User: The target is a lipocalin-like domain-containing protein from Hymenobacter: MKTLLNTPLLAALLLAGTFAGCEKAGPEVAPAPSRTDLLTEKDWKLAAETVSPAFPTEEGELITDVFAYMPECDRDDLMHFDRAKTCALREGASQCASGPQQFAGTWAFEADDTILRTNLQTLGASSFNVLRLSETTLQLKGIRTIDGVDYTYVYTYAKQ

The starting antibody Fv is: VH: EVKLVESGGGLVKPGGSLKLSCAASGFDFEDVWMSWVRQTPEKRLEWVVSIFNVPVIDYLDSVKGRFTVSRDNARNILYLQMTSLRSEDTAMYFCARTDGGLFVVKPEDLVWGAGTSVTVSS VL: DVLMTQTPLSLPVSLGDQASISCRSSQTLLFRIGLTFLDWFLQKPGQSPKLLIYKASNRASGVPDRFSGSGSGTDFTLKISRVEAEDLGVYYCFQSLYNPNTFGGGTKLEIK

Where does it sit?

Expert: Structures and outcomes here are all computed, by comparing predicted interfaces, and none is measured. HC and LC mark the binder's heavy and light chains, each numbered sequentially; unprefixed residues are the target's. HC W33 and HC F52 lie against N119, LC I33 meets a hydrophobic patch of F55, V66 and Y69, and both chains touch L123 and R144. Each trial builds on the best design so far, the reference.

User: What do LC F31Y, LC I33N and LC Y98F do? The old residues touch, respectively, F103 and L123, the hydrophobic patch, and S98.

Expert: Predicted binding is reduced. The binder shifts; LC Y31 keeps its partners, but LC N33 leaves the patch and LC F98 loses the hydrogen bond to S98. Either loss could contribute.

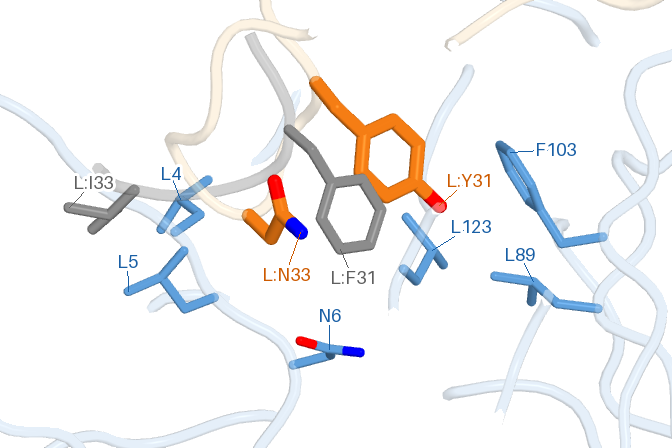
LC I33N and LC F31Y near N6, F103 and L123, with the old binder overlaid on the new pose (old side chains gray, new orange, target blue). Here and below, any dashes link polar atoms that lie close in one sampled model; the description keeps to bonds found in a majority of the models.

User: And HC D99Y, HC F103L and LC N99L? The first has no stable contact, the second lies against S126, F128, G142, R144 and Y155, and the third grazes Q121.

Expert: Predicted binding is essentially unchanged, so the reference stays. HC L103 keeps only S126, suggesting that the ring's contacts are dispensable.

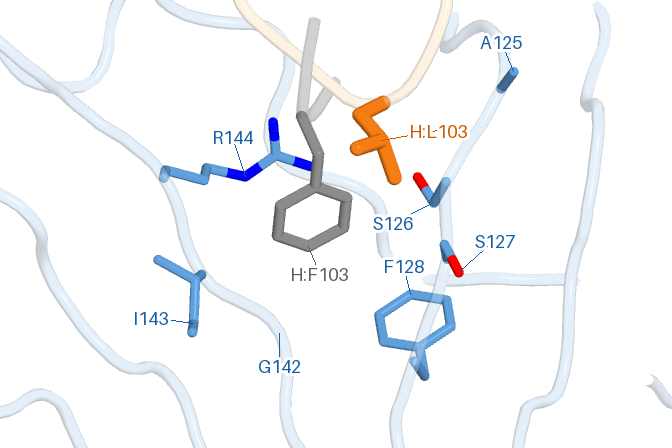
HC F103L beside S126, F128 and R144.

User: What about HC G100S, HC F103P and LC L35Y? The glycine brushes T122 through G124; the other two share R144.

Expert: The calculation has no real preference, and the reference stands. HC P103 retains only R144, while LC Y35 hydrogen-bonds to R144 and reaches I146, possibly compensating.

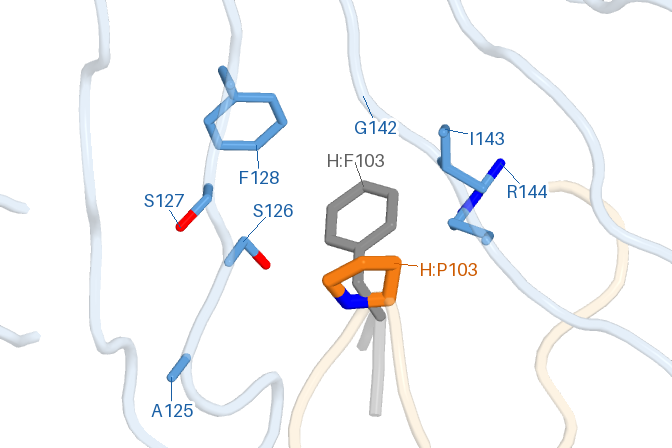
HC F103P beside S126, F128 and R144.

User: How do HC N53Y, LC F31V and LC N99H fare? The asparagines graze T106 and Q121, and LC F31 rests on F103 and L123.

Expert: They are strongly disfavored by the calculation. No reliable pose emerges, so contacts cannot explain it, though losing the aromatic ring is one possibility.

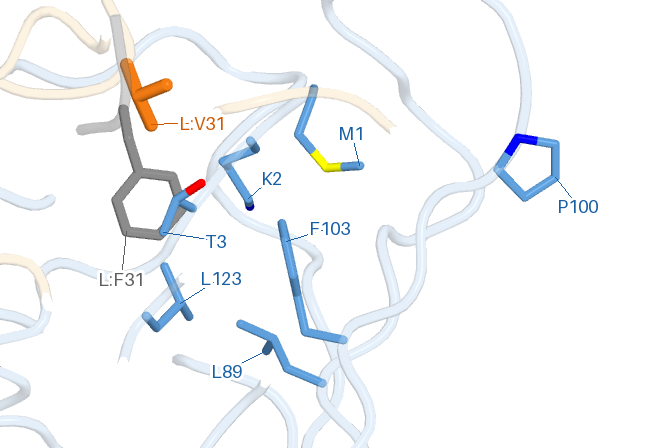
LC F31V near L89, F103 and L123.

User: And LC L35D alone, where leucine lies against R144?

Expert: Predicted binding is improved, making this the reference. LC D35 forms a salt bridge with R144, and hydrogen bonds appear from HC G100 to G124 and LC Q27 to S98. A carboxylate probably suits the positive arginine better than a hydrocarbon does.

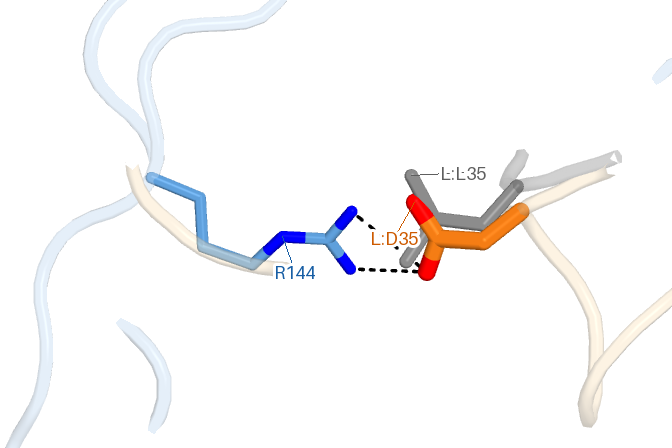
LC L35D beside R144.

User: What follows from HC G100L, HC F103I and LC F37R? The glycine's backbone bonds to G124, HC F103 lies among S126, F128 and R144, and LC F37 touches T122 and L123.

Expert: The variant is far inferior by the score and cannot be placed confidently. Crowding at the glycine or a charge beside hydrophobic L123 might be responsible.

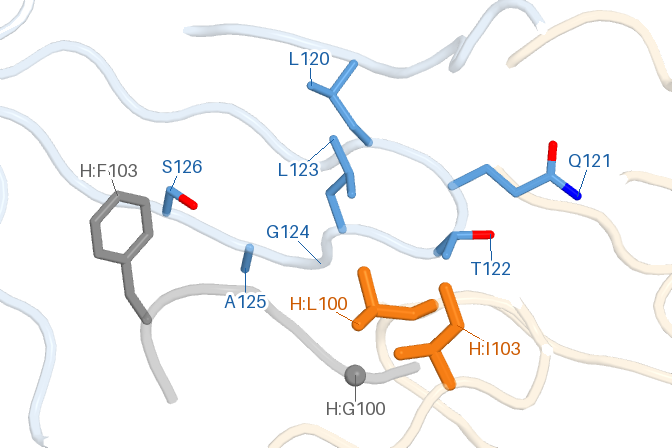
HC F103I and HC G100L near L123, G124 and S126, with the variant overlaid on the earlier pose.

User: Consider HC F52L, HC L102G and LC F31Y. HC F52 touches T106 and N119; HC L102, L123 and R144; LC F31, F103 and L123.

Expert: This set is favored by the calculation and carried forward. HC L52 adds G105, LC Y31 keeps its partners, and HC G102 has no lasting contact. Elsewhere, HC V56 meets A104 and G105, and HC D58 hydrogen-bonds to Q121. Better seating of that loop may outweigh the losses, but no single replacement can be credited.

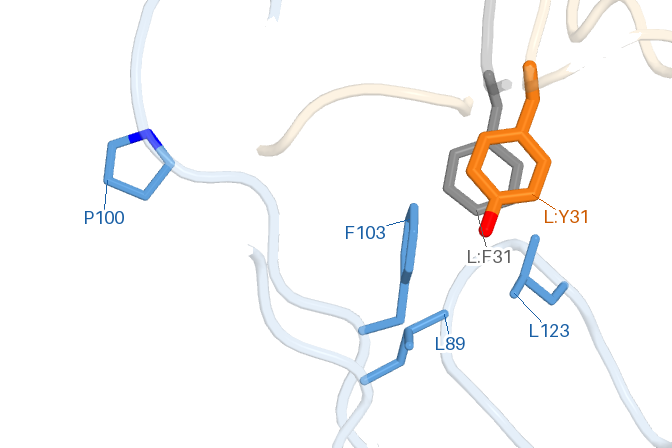
LC F31Y near L89, F103 and L123.

User: What of HC V104N, LC L30R and LC N101Y? Only the leucine has a contact, a faint one with E58.

Expert: The result is superior by the score and becomes the reference. LC R30 lies against F55, LC Y101 hydrogen-bonds to T122, and HC N104 stays unengaged. LC Y31 also bonds to E91. Together, these gains plausibly outweigh losing LC R32's salt bridge to E49.

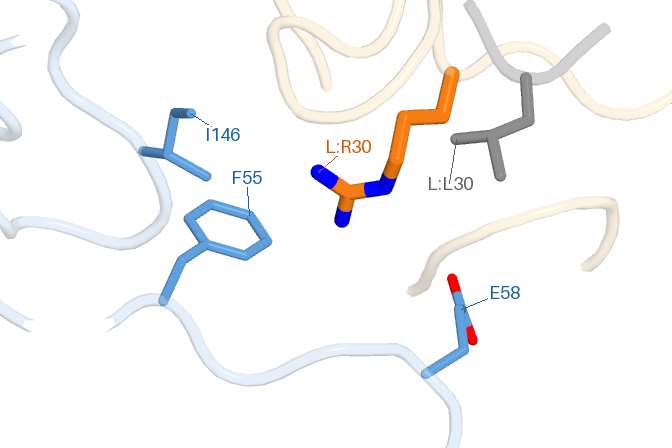
LC L30R near F55, E58 and I146.

User: And HC L52Q, LC I33L and LC D35S? The old residues contact T106 and N119, the hydrophobic patch including I63, and R144, respectively.

Expert: Predicted binding is greatly reduced. In a shifted pose, HC Q52 keeps its partners, but LC L33 retains only Y69 and LC S35 lacks the salt bridge. Isoleucine's shape and aspartate's charge may both matter.

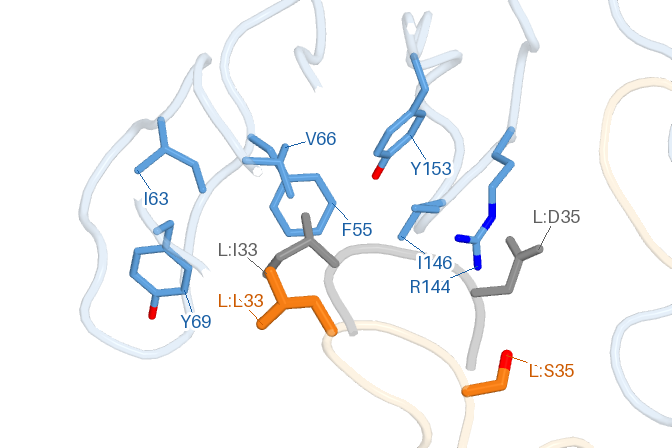
LC I33L and LC D35S near F55, Y69 and R144.

User: How about HC V56W, HC D99Q and LC R30V? The valine touches A104, G105 and Q121, the aspartate now bonds to A125's backbone, and the arginine meets F55.

Expert: The calculation strongly disfavors them. The binder moves, HC W56 keeps only A104, and the other two disengage. Tryptophan may be too bulky here, and valine too short to reach F55.

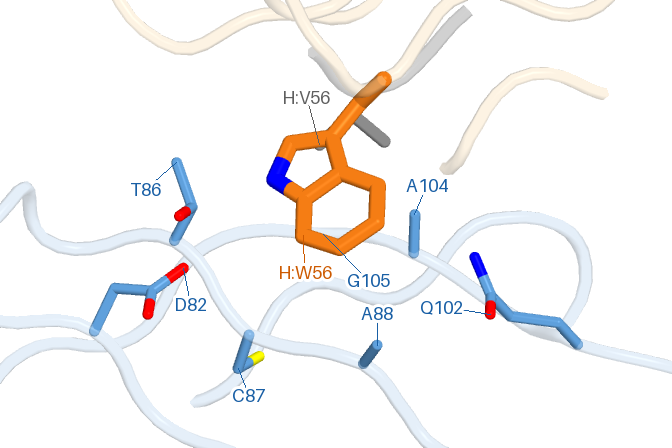
HC V56W near T86, A104 and G105, with the old binder overlaid on the new pose.

User: What does HC D58Y do? The aspartate hydrogen-bonds to Q121.

Expert: It is inferior by the score. Tyrosine still bonds to Q121, but the pose shifts, HC D99 loses G124 and A125, and LC K55 approaches the likewise positive R144. Accommodating the ring seems to cost contacts elsewhere.

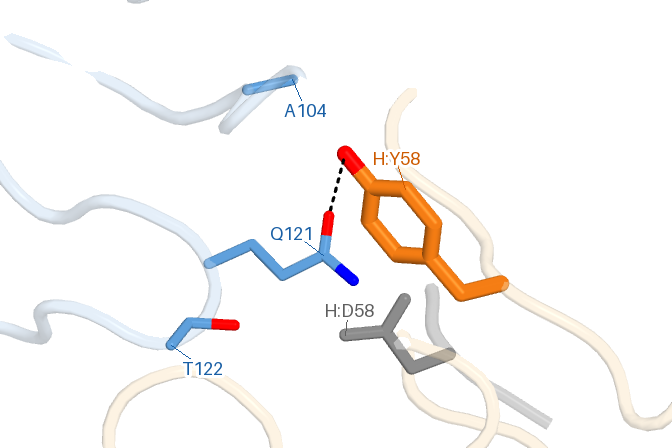
HC D58Y near A104, Q121 and T122.

User: And HC G101L, LC I33A and LC N58T? The glycine grazes T122, the isoleucine covers the hydrophobic patch, and the asparagine brushes T145.

Expert: This trial reduces predicted binding. LC A33 loses I63 and Y69, the other two make little or no contact, and HC D99 detaches. Alanine probably underfills the patch, though its effect is not isolated.

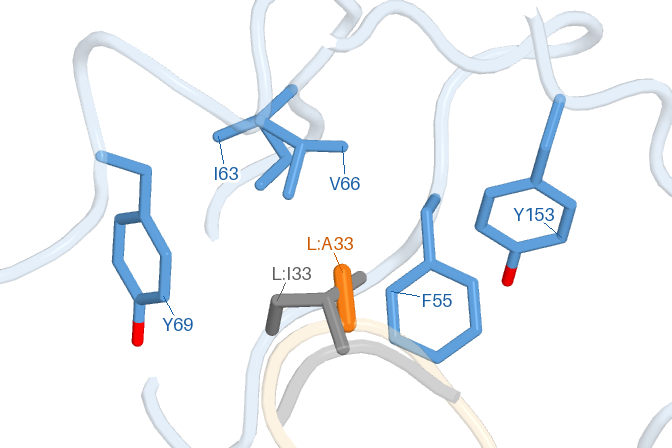
LC I33A among F55, I63, V66 and Y69.

User: What about HC V56N, where valine touches A104, G105 and Q121?

Expert: It is disfavored by the calculation. Asparagine gains a hydrogen bond to G105's backbone but loses A104 and Q121, so nonpolar packing appears more valuable here.

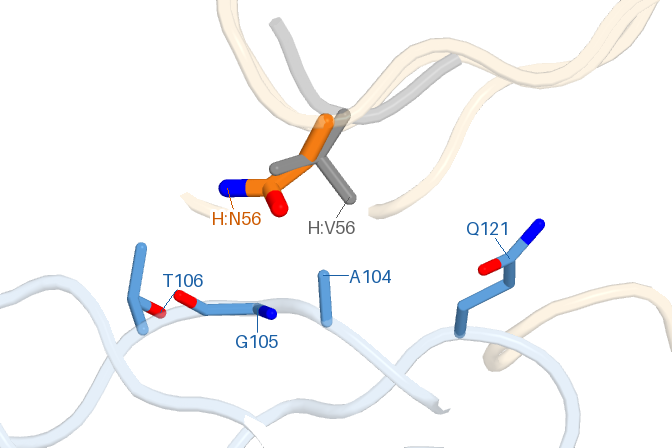
HC V56N near A104, G105 and Q121.

User: And HC L52S, LC Y31G and LC S57N? The leucine touches T106 and N119; the tyrosine, E91, F103 and L123; the serine, D147.

Expert: Predicted binding is sharply reduced. Without a dependable pose the cause is uncertain, although stripping two packing side chains is a plausible one.

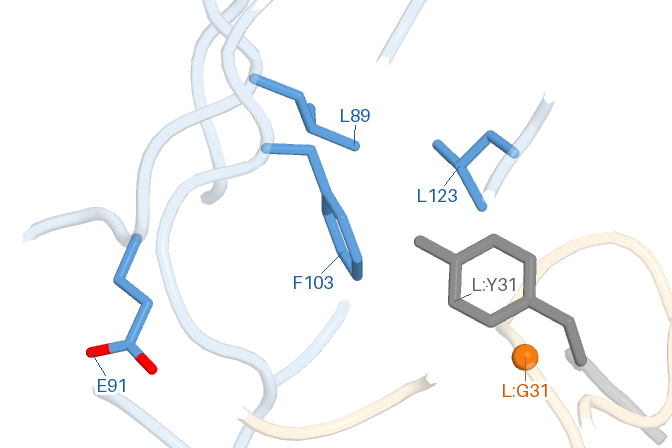
LC Y31G near E91, F103 and L123.

User: Which design is best overall?

Expert: The one carrying HC F52L, HC L102G, HC V104N, LC L30R, LC F31Y, LC L35D and LC N101Y. It is far superior to the start by the score, with a confidently predicted interface: VH: EVKLVESGGGLVKPGGSLKLSCAASGFDFEDVWMSWVRQTPEKRLEWVVSILNVPVIDYLDSVKGRFTVSRDNARNILYLQMTSLRSEDTAMYFCARTDGGGFNVKPEDLVWGAGTSVTVSS VL: DVLMTQTPLSLPVSLGDQASISCRSSQTLRYRIGDTFLDWFLQKPGQSPKLLIYKASNRASGVPDRFSGSGSGTDFTLKISRVEAEDLGVYYCFQSLYNPYTFGGGTKLEIK

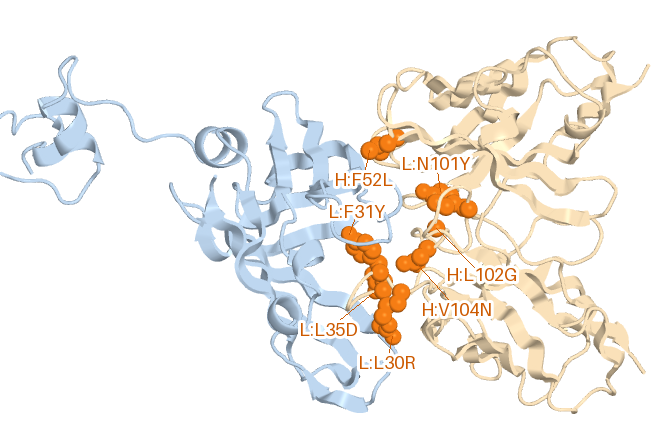
The final complex, target pale blue and binder pale orange, with changed side chains as orange spheres.

User: What does this target want from a binder?

Expert: The predictions favor an acid at LC 35 facing R144, a compact nonpolar residue at HC 56 against A104, and aspartate over tyrosine at HC 58. Single replacements support each.

Combined replacements suggest isoleucine at LC 33 for the hydrophobic patch, an aromatic at LC 31 against F103 and L123, leucine at HC 52, arginine at LC 30 and tyrosine at LC 101. The modelled interface also uses HC W33 at N119, HC D99 at A125, LC F37 at L123, and LC R32's salt bridges to D74, D77 and E91.

The predictions argue against shrinking LC 31, changing LC 33's shape or polarity, removing LC 35's charge, or making HC 56 polar or bulky.